Researcher: The target is a HicA family toxin from a type II toxin-antitoxin system of the Microgenomates group: MKILFGHYELCKCLDKLGFVPEKQHGTSHVKFSTPKGHTVPKGSRPFIIVIYNKKQYHPHTCSSYLRQIVQLGFDRDIVITYLQDQY

The starting binder is a nanobody: EVQLVESGGGLVQPGGSLRLSCVGSGRISGILYRGWYRQAPGQEPEFLARITLGGNIEYADSVKGRFTISRDLAKSTVYLQMDYLKPEDTAVYYCNALLIRGFEEAWGQGTQVTVSS

Modelled complex:
Amino acid sequence: MKILFGHYELCKCLDKLGFVPEKQHGTSHVKFSTPKGHTVPKGSRPFIIVIYNKKQYHPHTCSSYLRQIVQLGFDRDIVITYLQDQY
Amino acid sequence: EVQLVESGGGLVQPGGSLRLSCVGSGRISGILYRGWYRQAPGQEPEFLARITLGGNIEYADSVKGRFTISRDLAKSTVYLQMDYLKPEDTAVYYCNALLIRGFEEAWGQGTQVTVSS
């Protein structure tokens, strides 16, 4: 299943999942660290870097973000629901 | 544009309390988080607390248990309740906001807090 979303939907999804945002000064990036107490799979970095894009993300980029979130141990169906939520 | 205005600073005796307010105006509905920092003369700015769009809260270890961040969404206001104040809490206190659009930061002009006998 292919889903499309933008920067705004991604930020809201990560916030709803409990990720902790921190601006990376001097960049257009925000580092979203996994929630406190969340166990990440061995070898995974416990964060996702979100890059600002004023347009909707390219489909490949959407797939990459979704994969990254799921690989950090979050349920795919819940993540998709949050990415599609209107907040 | 987002504009932030702090208030509630002042002089207080050690052991006292203050509540800082940060009123936001402009396009405040697209903010990923709002937070508080402080800076004493000759020191680097210090993160204190932040509250995200969804209400998730983070505190710096140095103030956990003494400071409480909260918000009133209807008034577009974020608060910092500071209890058990110590002379080392003396600083200029700044609120900030991180906008979702552009990941740009907005900062207030700061409010002075002085803890002294």

Where do they meet?

Modeller: All structures and binding outcomes here are computed, not measured. Numbering runs sequentially along each chain, not by an antibody scheme. The site spans a target helix, from H7 to K16, and neighbouring strands and loops. The binder's CDR1 rests on target P21, its CDR2 hydrogen-bonds to D15, and its CDR3 sets F103 against H7, C11, H29, V30, V50 and Y52.

Researcher: Each step mutates the best design so far and is compared with it. What consequence do G102→R and F103→V have?

Modeller: Predicted binding becomes weaker. R102 only grazes the target. Valine loses most of the ring's packing and its backbone bond to target K23, so it may be too small here.

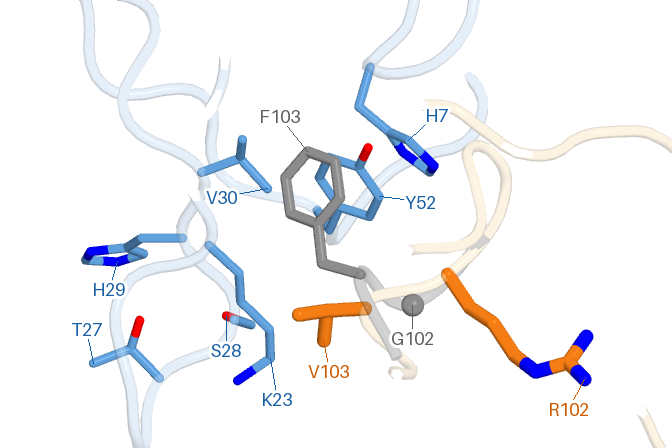
F103→V and G102→R near target H7, K23 and Y52, with old side chains gray, new ones orange and target residues blue. These views use one predicted model apiece and draw its polar contacts as dashes; a bond that most other predictions lack is treated as absent in the text.

Researcher: What do R50→T and G102→A do to the strength of the complex?

Modeller: They weaken it greatly in the model. R50 only brushed target P21, T50 makes no steady contact, and position 102 stays peripheral. Binder F103 loses its backbone bond to target K23, but the contacts hardly explain so large a drop.

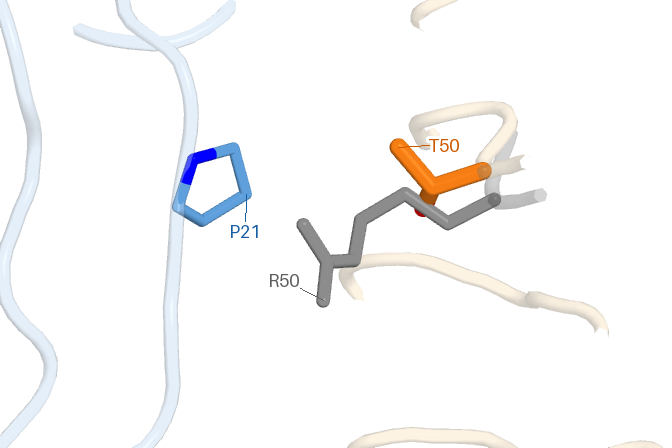
R50→T beside target P21.

Researcher: True or false: Y33→F with F103→L makes a weaker binder.

Modeller: True, far weaker by prediction, with no reliable pose. Phenylalanine lacks the hydroxyl Y33 offered to target K23's backbone, and leucine lacks F103's broad ring. Either could matter.

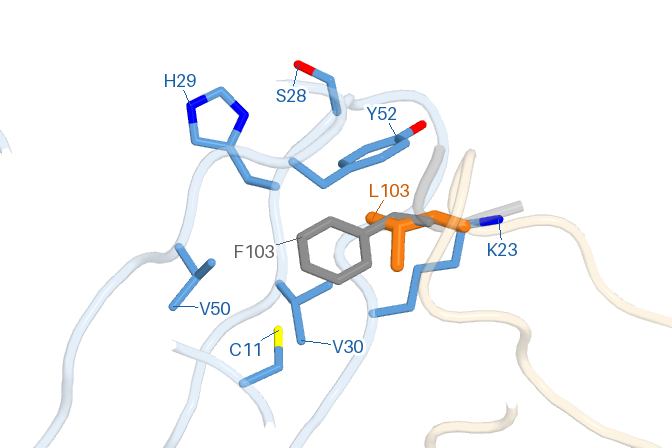
F103→L among target C11, V30, V50 and Y52.

Researcher: Would T52→S and E105→Y compromise the hold?

Modeller: Yes, the computed hold loosens. Serine keeps the bond to target D15 but, without threonine's methyl, loses packing on P21. Y105 gives up glutamate's contacts with target K23 and H25.

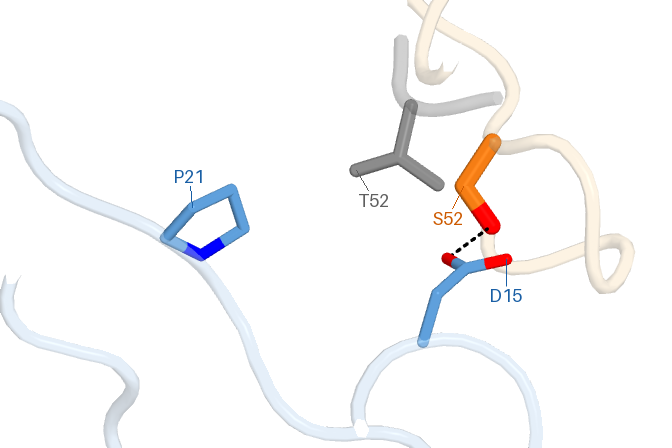
T52→S near target D15 and P21.

Researcher: Is binding preserved, improved or reduced after L53→V and L98→P?

Modeller: Sharply reduced in the prediction, leaving no dependable pose. L53 scarcely met the target, while L98 packed on its K23. Proline may also distort the base of CDR3.

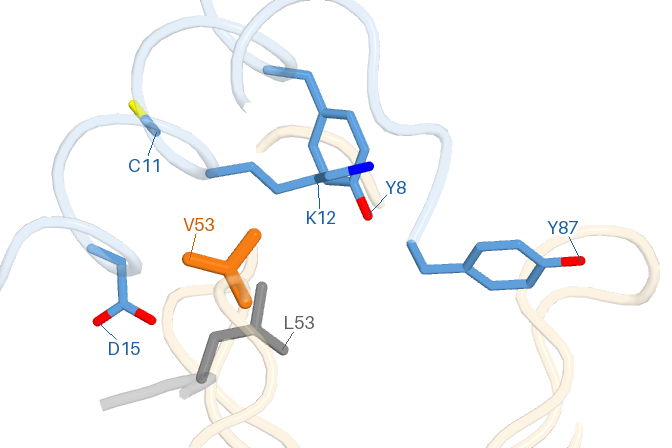
L53→V near target K12 and D15.

Researcher: What follows from L32→M and L53→R?

Modeller: Binding is expected to weaken. M32 adds packing on target C11, and R53 forms a salt bridge with D15. But binder T52 and N56 lose their hydrogen bonds to that aspartate, perhaps a poor exchange.

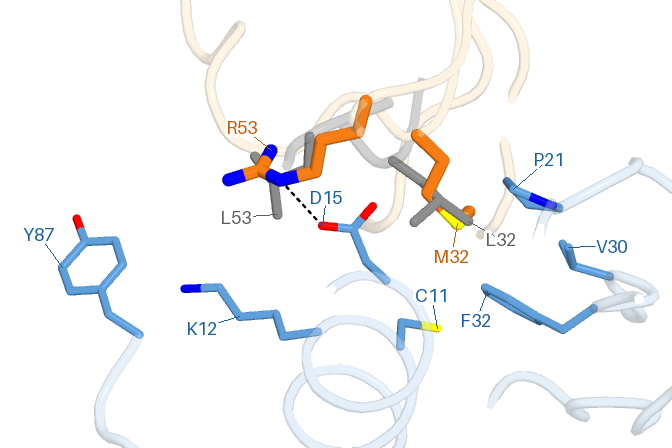
L32→M and L53→R near target C11, D15 and P21.

Researcher: How do L32→F and E105→Y affect the complex?

Modeller: They greatly weaken the modelled complex, and its pose is uncertain. L32 fitted against target P21 and F32, where a ring may be too bulky. Y105 also removes the glutamate that bonded to target H25.

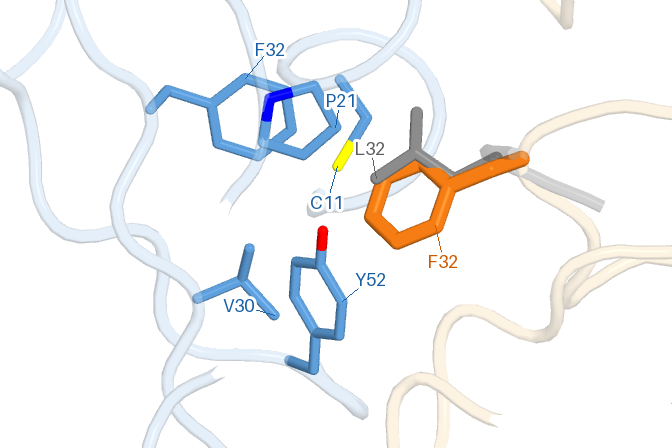
L32→F near target P21 and F32.

Researcher: True or false: R101→T with F103→D weakens binding.

Modeller: True, and heavily, the prediction says. No trustworthy pose emerges. R101 was marginal, but aspartate would put a charge into F103's largely nonpolar seat, which is probably costly.

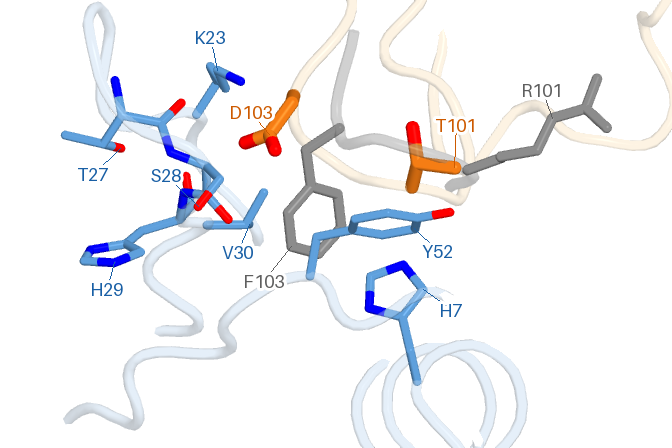
F103→D and R101→T laid onto the earlier design's pose, near target H7, V30 and Y52.

Researcher: Would L98→N and F103→L compromise the hold?

Modeller: Yes, severely in the model, with no convincing placement. Both residues packed on the target, L98 on K23, and a polar amide and a smaller side chain may be poor substitutes.

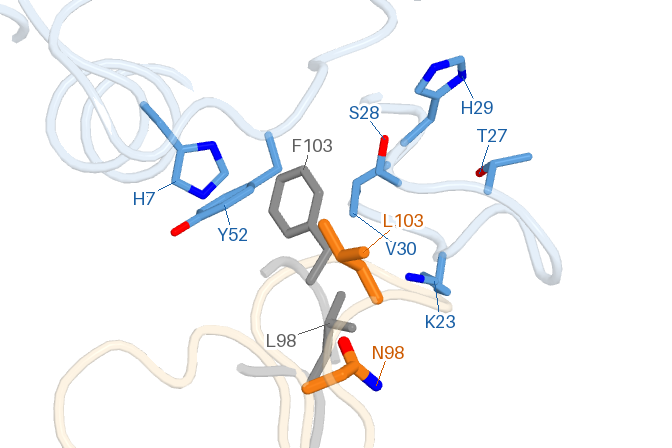
F103→L and L98→N laid onto the earlier design's pose, near target K23, V30 and Y52.

Researcher: Is binding preserved, improved or reduced with Y33→Q and I100→F?

Modeller: Predicted binding is much reduced, and the pose is unresolved. Glutamine removes the ring that lay on target P21, while phenylalanine may crowd the helix where I100 met H7 and Y8.

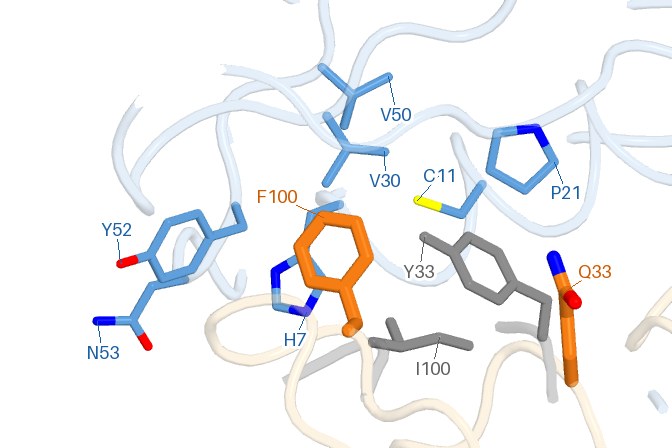
I100→F and Y33→Q near target H7, C11 and P21.

Researcher: What consequence do R101→L and G102→Y have?

Modeller: Computed binding becomes weaker. Position 101 stays marginal, and Y102 gains packing on target Y52, but binder N56 loses a bond to D15. Glycine's flexibility may suit this loop, though it is never replaced alone.

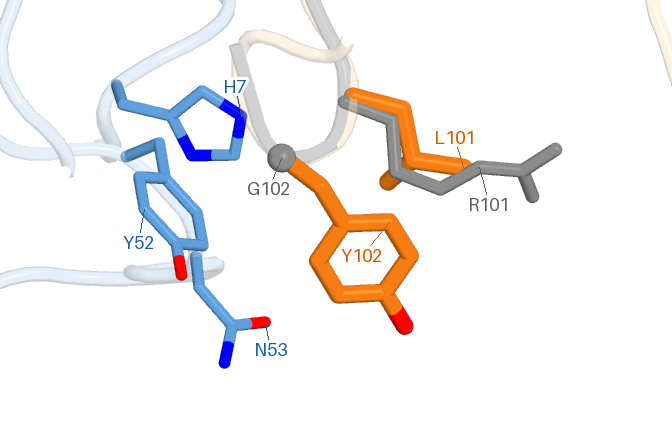
G102→Y and R101→L near target H7 and Y52.

Researcher: What do L53→V and I100→L do to the complex?

Modeller: They strengthen it in the prediction, so both carry forward. V53 remains peripheral. L100 keeps the backbone bond to target H7 and packing on Y8, trading packing on H7 for C11. Binder L32 also reaches C11, suggesting a snugger fit along the helix. Valine's presence here points to proline as the likelier problem in their earlier pairing.

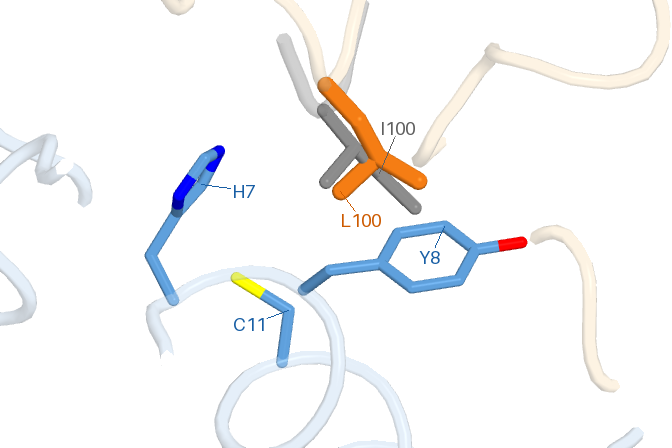
I100→L beside target H7, Y8 and C11.

Researcher: True or false: N56→I with L100→I makes a weaker binder.

Modeller: True, as modelled. I100 keeps leucine's contacts. I56 exchanges hydrogen bonds to target D15 for packing on G18 and V20, and binder T52 also lets go of D15, possibly leaving that carboxylate short of partners.

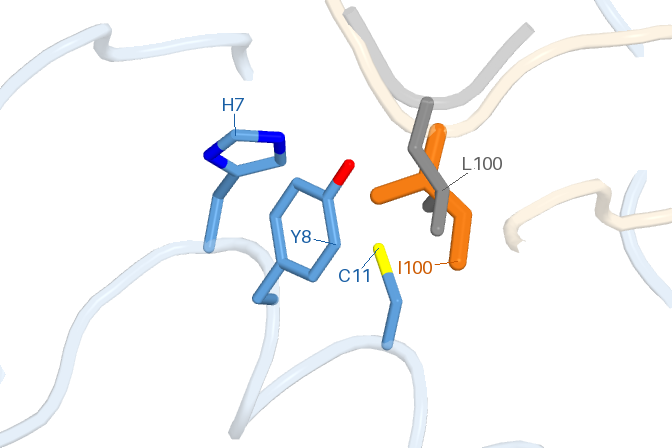
L100→I beside target H7, Y8 and C11.

Researcher: Would G54→T and N56→V compromise the hold?

Modeller: Unlikely; the predicted hold tightens, and both are kept. V56 also trades bonds to target D15 for packing on G18 and V20. This time, T54 retains glycine's backbone bond to D15, adds further hydrogen bonds there and packs on D15 and K16, which may compensate.

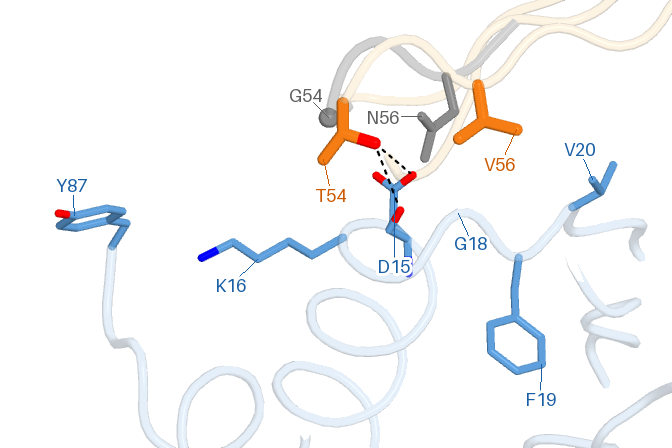
N56→V and G54→T near target D15, K16, G18 and V20.

Researcher: Is binding preserved, improved or reduced following V53→F and T54→F?

Modeller: Improved, by prediction, and both stay. F54 gives up threonine's extra hydrogen bonds but spreads over target K12, D15 and K16, where lysine's long carbon chain can support a ring. Position 53, previously marginal, now joins 54 in bonding to D15 through its backbone.

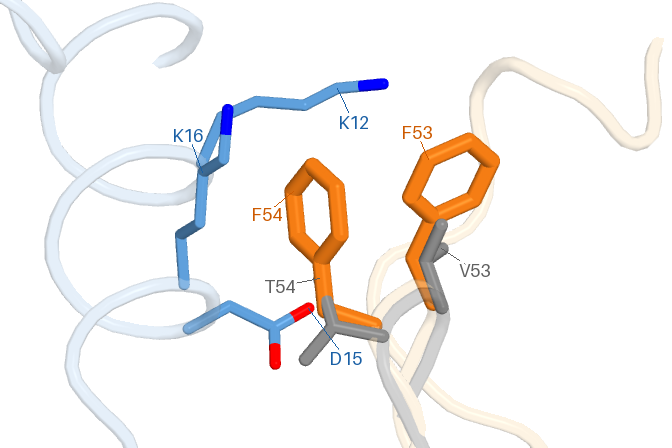
T54→F and V53→F near target K12, D15 and K16.

Researcher: What consequence do L100→Y and F103→Y have?

Modeller: Predicted binding becomes far weaker. Y100 gains contacts with target K12 and D15. Y103 bonds to the backbone of target Q24, T27 and H29 but leaves H7, C11, V30 and V50. The new polar contacts apparently cannot repay the lost packing.

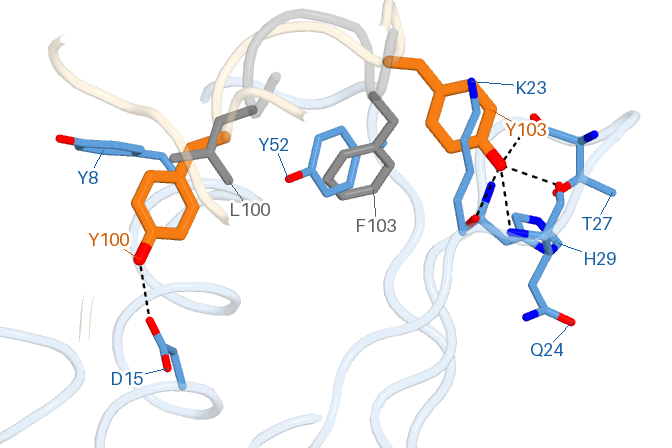
F103→Y and L100→Y near target D15, Q24, T27 and H29.

Researcher: Which design is best overall?

Modeller: The one carrying L53→F, G54→F, N56→V and I100→L, predicted to bind far better than the start, with a confident interface: EVQLVESGGGLVQPGGSLRLSCVGSGRISGILYRGWYRQAPGQEPEFLARITFFGVIEYADSVKGRFTISRDLAKSTVYLQMDYLKPEDTAVYYCNALLLRGFEEAWGQGTQVTVSS

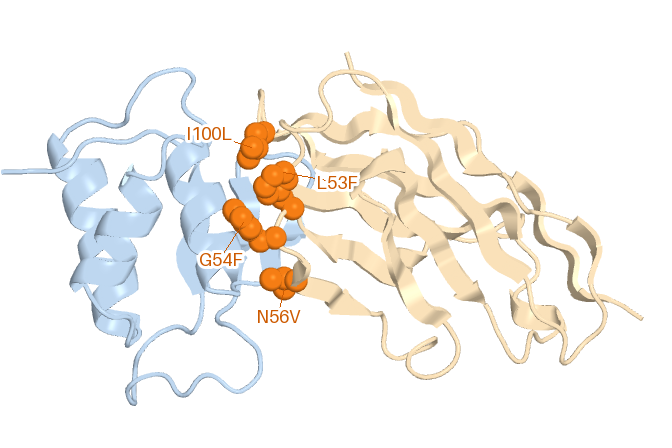
The whole final complex, target pale blue and binder pale orange, with side chains that differ from the start as orange spheres.

Researcher: What does this target want from a binder?

Modeller: Mutations came in pairs, so individual credit is inferred. The predictions favor phenylalanine at binder 103, against target C11, V30 and V50, and leucine at 100 along the helix. They favor hydrogen bonds to target D15 from binder T52 and the backbone of 53 and 54, with phenylalanines at those two positions and valine at 56 against target V20. They also favor keeping binder L32 and Y33 on target P21, L98 on K23 and E105 by H25, along with R50 and G102.

They disfavor smaller, charged or hydroxyl-bearing replacements at 103, rings at 32 or 100, proline at 98, and new contacts that leave target D15 short of hydrogen bonds.